# Mutating a nanobody against a four helix bundle

Our target is a four helix bundle protein from Flavobacterium.

Target sequence: MDENNSRITSKIVDNGTTDKPLNTKWDKCLIDYNNYTKEYIKHYKKSIEGNSNSLSKYPYMKAKSEALCAQLFDAQEKNFLTKKQIKMICKIQIKIANTCLT

Starting nanobody, numbered sequentially along the chain: EVQLVESGGGLVQPGGSLRLSCAASGFTVSRYPMAWFRQAPGKEREGVSGIFLYVDISYYADSVKGRFTISSDNAKNTVYLQMNSLRPEDTAVYYCARIRLIILLLPPNGKPSYWGKGTLVTVSS

The predicted pose of the binder on its target:
């Protein structure tokens, strides 16, 4: 049952759908974007409550999230992203807006 | 050439309804994120609602949820904003925009790719 890690690469290759190496790069970029965004949101909320550790950390998390967002914007402009990847960006953006901007 | 032409604005009493239209040319609306923004006198332009049919997403600002509905007609290459239960604070110039990626609010450093010229909505007795 725990063979999925050893077979993930072969499953992607064997499905008859050719994912370009750039799509694997963009999946990683999206995972990082999501993770830094979660950390940014978490530390932003705590910093508003007066947590000094979070106040020092949230600008770094915000900067990493924004840098990854910029890379994803560029990739979308160049048509490098799949429909699924684009949808994930949209969901992350909606979460940010619901938490940090309103 | 990309063009966005808004129509359907006007004067309406509180509680009334209007449907705004954004006729697009030069691109297919279902392939790009599209959004409505508004700007009241003396205020910053703010996001109202957006739609990205390519990924089957639509979204609304909290102030309009349950009252406004965004939609599109692909055959007419047109995006609509149905505005119900209108309030005086909805008075603004409404703009249609094609944006680069979905952003619920207008980002300070980012601009949409293209804007319409706007249509005025006045909600007053």
């Amino acid at each position: 049952m725990d063979e999925n890690n050893s077979r993930i690469t072969s499953k992607i290759v064997d499905n008859g759908t050719t994912d370009k190496p750039l799509n694997t790069k963009w999946d990683k970029c999206l995972i990082d974007y999501n993770n830094y965004t979660k950390e940014y949101i978490k530390h932003y909320k705590k910093s508003i409550e007066g947590n000094s550790n979070s106040l020092s950390k949230y600008p770094y998390m915000k900067a990493k999230s924004e840098a990854l967002c910029a890379q994803l914007f560029d990739a979308q402009e160049k048509n490098f992203l799949t429909k699924k990847q684009i949808k994930m960006i949209c969901k992350i953006q909606i979460k940010i807006a619901n938490t940090c901007l309103t | 050439e990309v063009q966005l032409v808004e129509s359907g604005g006007g004067l309406v009493q509180p509680g009334g309804s209007l449907r705004l239209s954004c006729a697009a040319s030069g691109f297919t609306v279902s392939r790009y994120p599209m959004a409505w923004f508004r700007q009241a006198p003396g205020k910053e332009r703010e996001g109202v609602s957006g739609i990205f049919l390519y990924v089957d997403i639509s979204y609304y600002a909290d102030s309009v949820k349950g009252r406004f509905t965004i939609s599109s007609d692909n055959a007419k290459n047109t995006v609509y904003l149905q505005m119900n239960s209108l309030r005086p604070e909805d008075t603004a110039v409404y703009y249609c925009a094609r944006i680069r990626l979905i952003i619920l609010l207008l980002p300070p450093n980012g601009k949409p790719s293209y804007w319409g010229k706007g249509t005025l909505v006045t909600v007053s007795s």

Every structure and every effect on binding here comes from computational prediction, with nothing measured.

## Design 1

We begin in the binder's CDR2 loop with Y54->D, V55->I and I57->T. Y54 and V55 rest on target K83 and I86. V55 also meets target K87 and makes a backbone hydrogen bond to it, while I57 lies against K87 and C90.

Predicted affinity after these mutations is sharply reduced, so the starting nanobody remains our best so far, the incumbent. The mutant cannot be placed reliably on the target. Removing nonpolar surface may weaken the loop's grip, but we cannot single out a mutation.

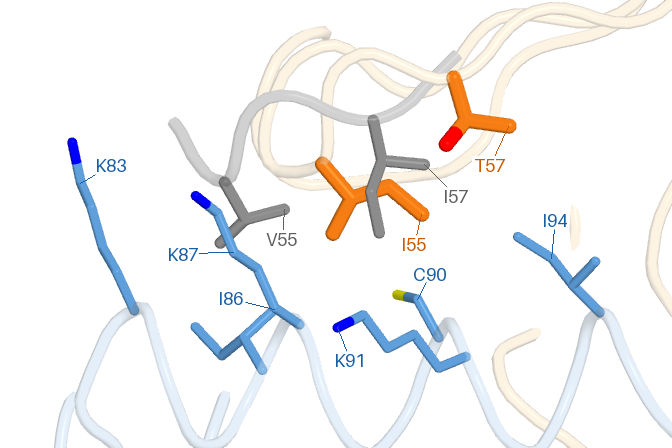
V55->I and I57->T, with old side chains gray, new ones orange, and target residues, including K83, I86, K87 and C90, blue. Dashes in these pictures mark polar contacts in a single prediction; some don't hold up in repeat predictions, and the text doesn't count them.

## Design 2

Now to the binder's CDR3, with L101->H, L104->D and P107->R. Binder L101 touches target F73 and Q76, L104 touches target I94, and P107 has no regular partner.

The prediction is an improvement on the incumbent, and we carry all three forward. H101 keeps target F73, while D104 and R107 make no lasting contact. The binder shifts, bringing its I103 onto target I96 and its L106 onto target A97. That new seating may explain the gain.

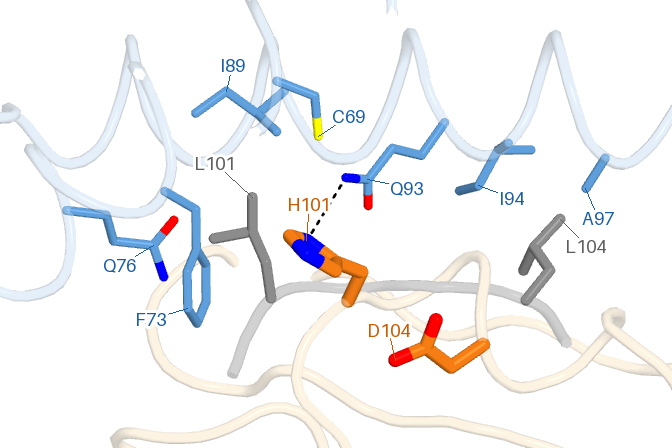
L101->H and L104->D, with target F73, Q76, Q93 and I94.

## Design 3

Next come I57->Y, I102->L and I103->T. I57 now lies across target K87, C90 and I94. I102 contacts target C90 and Q93, with a backbone hydrogen bond to Q93, and I103 contacts target Q93 and I96.

Taken together, these mutations appear to strongly disfavor predicted binding. Y57 adds target K91, but L102 loses Q93, T103 hydrogen-bonds to Q93 while leaving I96, and binder F52 comes off C90. Reshaped side chains may disturb the fit around target C90, though their effects are entangled.

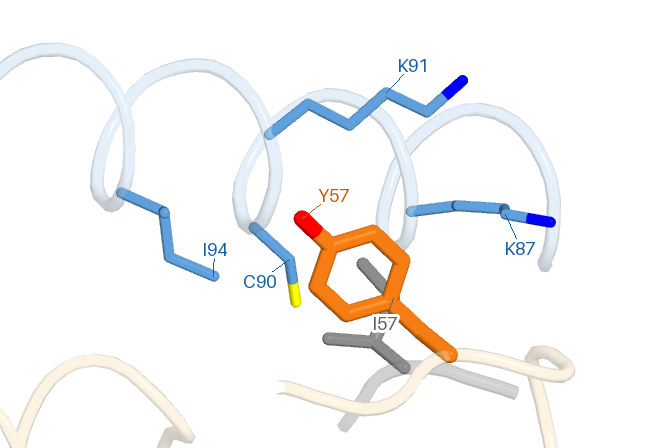
I57->Y beside target K87, C90, K91 and I94.

## Design 4

Consider Y54->V, I57->L and R100->K. In the incumbent, Y54 leans on target K83, I57 on K87, C90 and I94, and R100 on F73.

When you put these into the binder, predicted affinity falls steeply. K100 still reaches target F73, but V54 only grazes K83 and L57 only grazes C90. Binder V55 loses its hydrogen bond to K87, and binder Y59 leaves I94. The losses cluster in CDR2, suggesting that this loop has loosened.

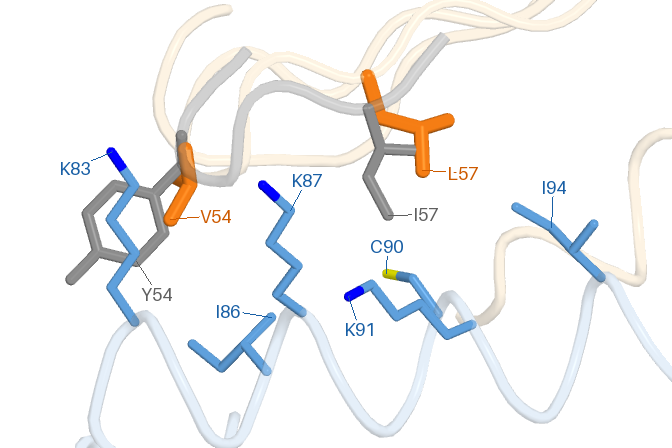
Y54->V and I57->L, with target K83, I86, K87 and C90.

## Design 5

Here we have H101->S, L106->S and R107->T. H101 sits against target F73 and L106 against target A97, while R107 holds nothing consistently.

Following these mutations, the binder is expected to bind about as tightly as the incumbent, which stays. Both serines keep those partners, S101 adds a hydrogen bond to target Q93, and T107 remains free. Small polar side chains seem tolerable here, at least in combination.

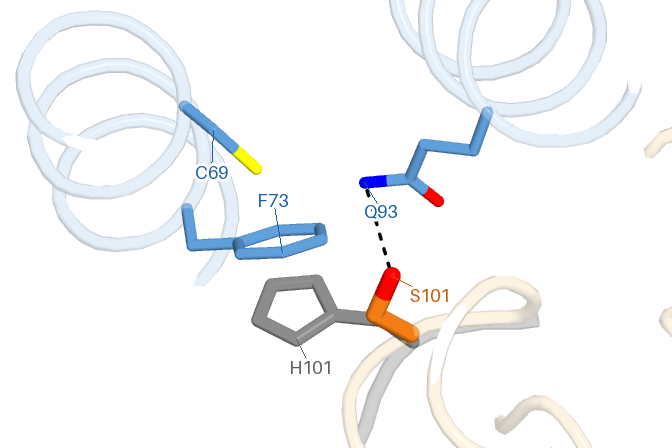
H101->S near target C69, F73 and Q93.

## Design 6

The mutation Y59->K replaces a CDR2 tyrosine that rests on target I94.

The binder bearing it underperforms the incumbent in the prediction. K59 hardly reaches I94, and binder I57 loses target K87. A broad aromatic ring probably covers the nonpolar isoleucine better than a flexible, charged lysine can.

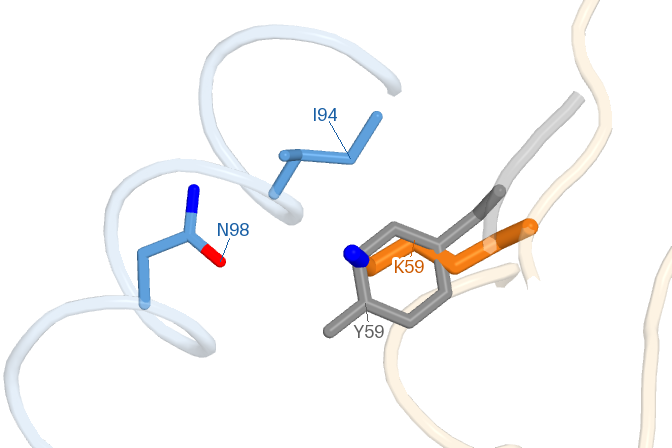
Y59->K with target I94 and N98.

## Design 7

Now we take I103->T by itself. The isoleucine lies against target Q93 and I96.

Predicted affinity after this mutation is improved, and T103 joins the incumbent. It touches the same residues, so the contacts don't explain the gain; perhaps a smaller, more polar group suits the neighboring glutamine. Notice that this mutation is also part of design 3: a combination can hide a useful change.

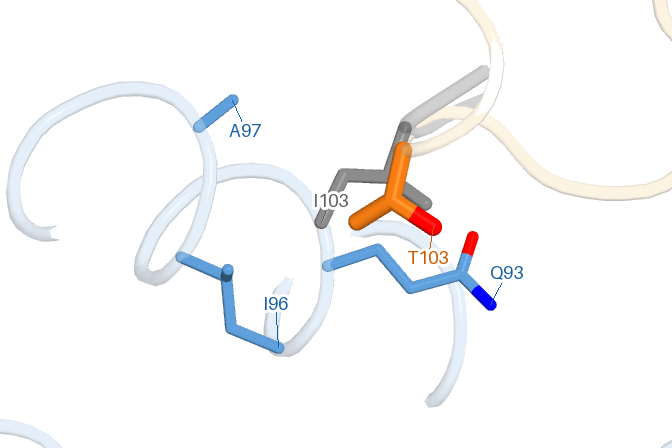
I103->T with target Q93, I96 and A97.

## Design 8

With R100->G, we remove a long side chain that lies on target F73.

The computed result is a large regression from the incumbent. G100 makes no lasting contact, and the binder moves. Its D56, I102 and L105 find target K87, I89 and C90 respectively, but its F52 leaves I86 and its I57 leaves C90 and I94. Glycine likely both removes a support and makes the loop more flexible.

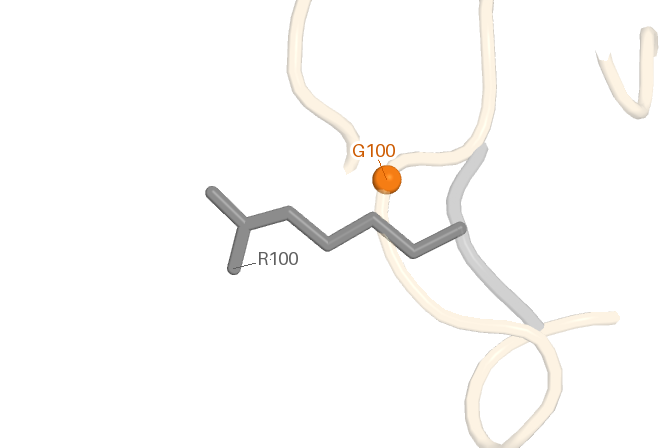
R100->G, with the old binder laid onto the new pose and no target residue near enough to draw.

## Design 9

At the same position, R100->K puts lysine in place of the arginine contacting target F73.

Taken on its own, this mutation appears neutral for predicted binding, so we keep arginine. K100 holds F73, and binder H101 gains contact with target Q93. Set beside glycine, this suggests that a long, positively charged side chain suffices, perhaps by laying its hydrocarbon stem on the ring.

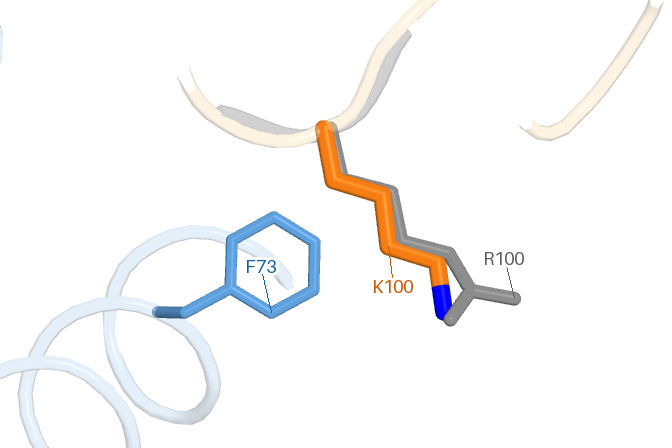
R100->K beside target F73.

## Design 10

Next are Y54->S, I102->V and L106->V. Y54 touches target K83. I102 touches target C90, with a backbone hydrogen bond to Q93, and L106 spans target I96, A97 and L101.

When you make these mutations, modelled affinity falls a long way. S54 just brushes K83 and V106 loses I96, although V102 keeps its partners and adds I94. Binder I57, Y59 and T103 also lose target I94, A97 and I96 respectively. Shortening several side chains at once plausibly leaves the interface underfilled.

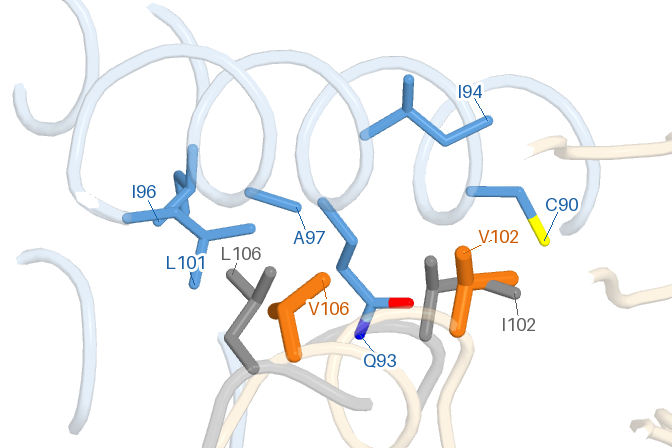
L106->V and I102->V, with target C90, Q93, I96, A97 and L101.

## Design 11

Back in CDR2, S58->Y replaces a serine that only skims target I94.

Following this mutation, the binder is predicted to bind far less tightly. Y58 finds no stable partner, and the contacts don't account for so large a loss. One possibility is that the bulky ring disturbs the loop carrying binder I57 and Y59.

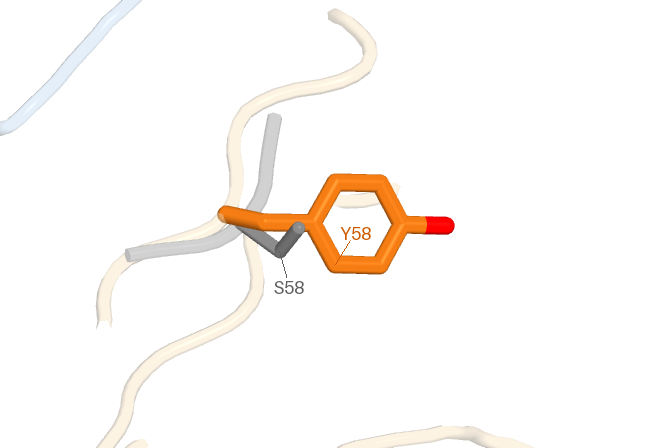
S58->Y, with the old binder overlaid on the new pose and no target residue close enough to show.

## Design 12

Now I102->G. This isoleucine rests on target C90 and makes a backbone hydrogen bond to target Q93.

The binder bearing glycine falls far short of the incumbent in predicted binding. The pose changes, leaving G102 in only glancing contact with target F73, Q76 and Q93. Binder H101 loses a hydrogen bond to Q93, and binder T103 no longer rests on that residue. The side chain at 102 probably anchors this stretch of CDR3.

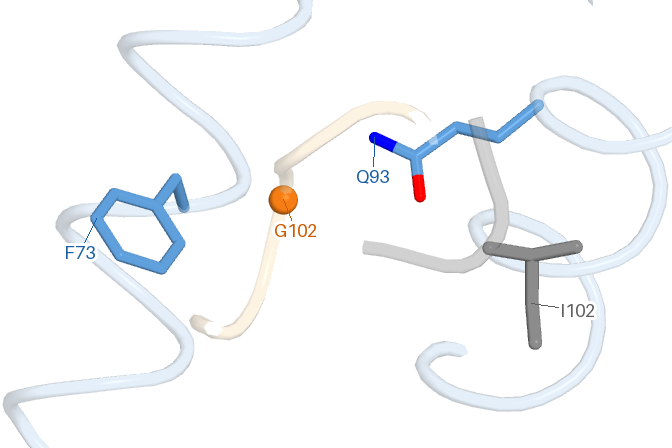
I102->G near target F73 and Q93, with the old binder laid onto the new pose.

## Design 13

The mutation D56->W changes a CDR2 aspartate that has only faint contact with target K87.

Computed affinity afterward is greatly reduced. No reliable pose emerges, so we have no new contacts to read. Losing a negative charge near the lysine might matter, or tryptophan might be too large for this turn.

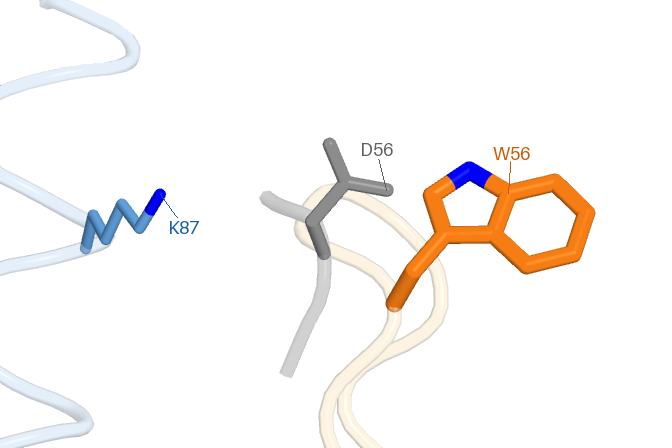
D56->W beside target K87.

## Design 14

We return to CDR3 with I102->F. Recall that the isoleucine contacts target C90 while its backbone bonds to target Q93.

This is a predicted improvement on the incumbent, and we carry it forward. F102 preserves both interactions and extends to target I94, while binder H101 settles against target C69 and Q93. Valine also reaches I94 in design 10, so reach may not be the whole story; the larger ring likely fills this nonpolar patch more completely.

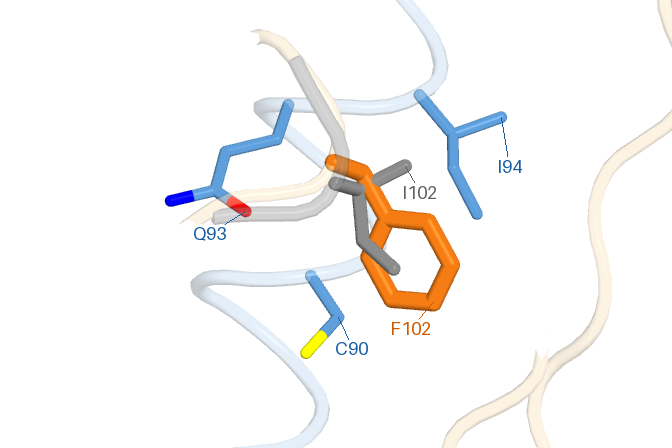
I102->F with target C90, Q93 and I94.

## Design 15

With I57->V, we trim a carbon from a side chain that currently touches target K87 and C90.

On its own, this appears binding-neutral in the prediction, and I57 stays. V57 keeps both partners and adds target I94. Valine shares isoleucine's nonpolar, beta-branched shape, which may be what this spot prefers.

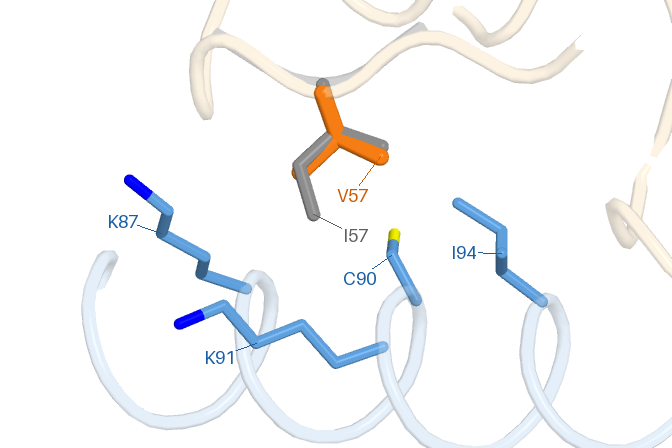
I57->V with target K87, C90, K91 and I94.

## Design 16

Here are Y54->D, R100->K and P112->V. Y54 lies on target K83 and makes a backbone hydrogen bond to it, R100 meets target F73, and P112 has no persistent contact.

When you put these in, predicted affinity holds, and the incumbent stays. K100 keeps F73 and V112 remains unengaged. D54 merely grazes K83, while binder V55 picks up K83 and loses its hydrogen bond to K87. Attraction between aspartate and the target's lysines may compensate. In this background, at least, the tyrosine seems dispensable.

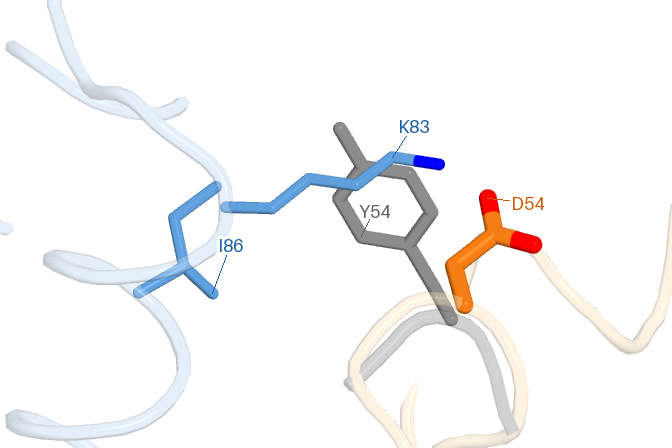
Y54->D near target K83 and I86.

## Design 17

The mutation H101->L restores the binder's original leucine. The histidine contacts target C69, F73 and Q93, and hydrogen-bonds to Q93.

Following this reversal, the binder is expected to bind about as tightly as the incumbent, so H101 remains. Leucine keeps the same neighbors without the hydrogen bond, and binder I57 gains target K91. Packing alone appears sufficient here.

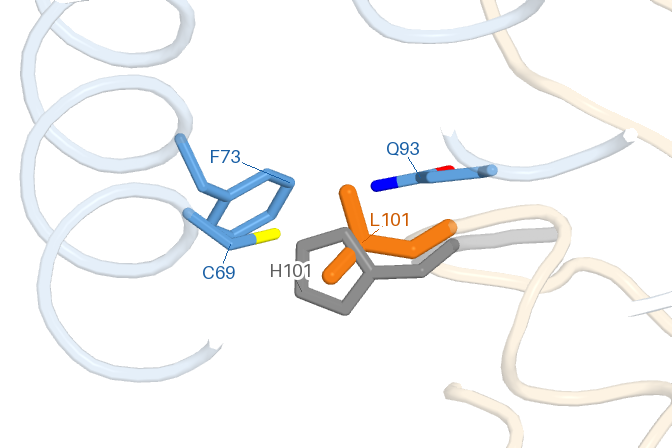
H101->L with target C69, F73 and Q93.

## Design 18

Now F52->L, replacing a CDR2 ring that sits against target I86 and C90.

The binder bearing it performs like the incumbent in the prediction, and we keep F52. L52 only brushes those residues, and binder Y54 loses its hydrogen bond to K83. However, binder Y54, V55 and I57 gain target I86, K83 and K91 respectively, which may make up the difference.

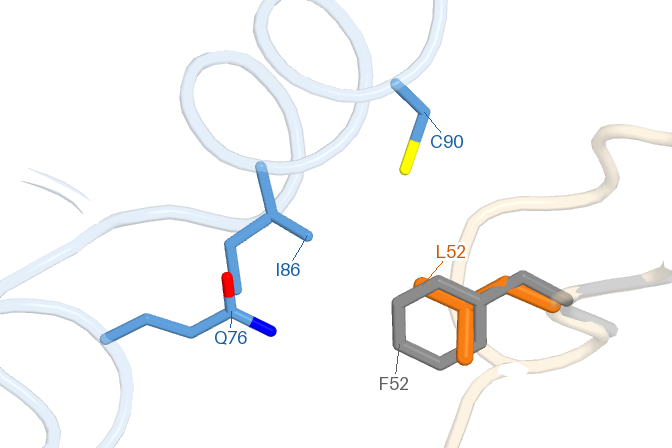
F52->L with target Q76, I86 and C90.

## What this target wants

The best overall is design 14, predicted to bind far better than the start, with a confidently modelled interface. It carries L101->H, I102->F, I103->T, L104->D and P107->R.

Final sequence: EVQLVESGGGLVQPGGSLRLSCAASGFTVSRYPMAWFRQAPGKEREGVSGIFLYVDISYYADSVKGRFTISSDNAKNTVYLQMNSLRPEDTAVYYCARIRHFTDLLRPNGKPSYWGKGTLVTVSS

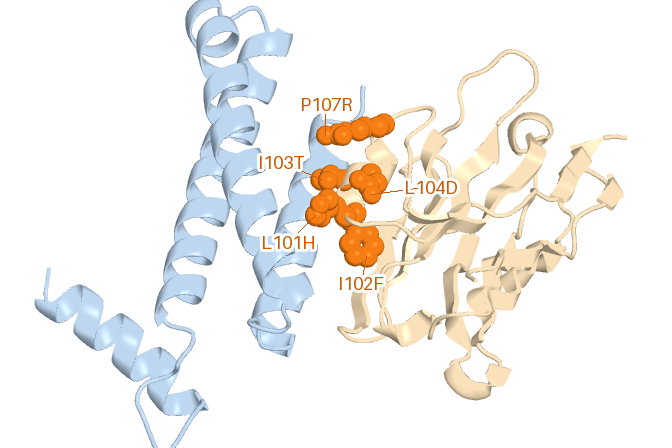
The final complex, with the target pale blue, the binder pale orange and side chains that differ from the start as orange spheres.

So what do the predictions favor? In the binder's CDR3, they favor phenylalanine at 102, covering target C90 and I94 with its backbone bonded to Q93, and threonine at 103 against Q93 and I96. Position 100 suits arginine or lysine on target F73. Position 101 is more forgiving, and binder L106 covers target I96, A97, C100 and L101, though serine is tolerated there in one combination.

In CDR2, they favor isoleucine or valine at 57 against target K87 and C90, and tyrosine at 59 over I94. Binder F52, Y54 and V55 extend the interface across target K83, I86 and K87, with some latitude at 52 and 54.

The predictions argue against glycine at binder 100 or 102, lysine at 59, and bulky aromatics at 56 or 58, even though the original residues at those last two positions hardly meet the target.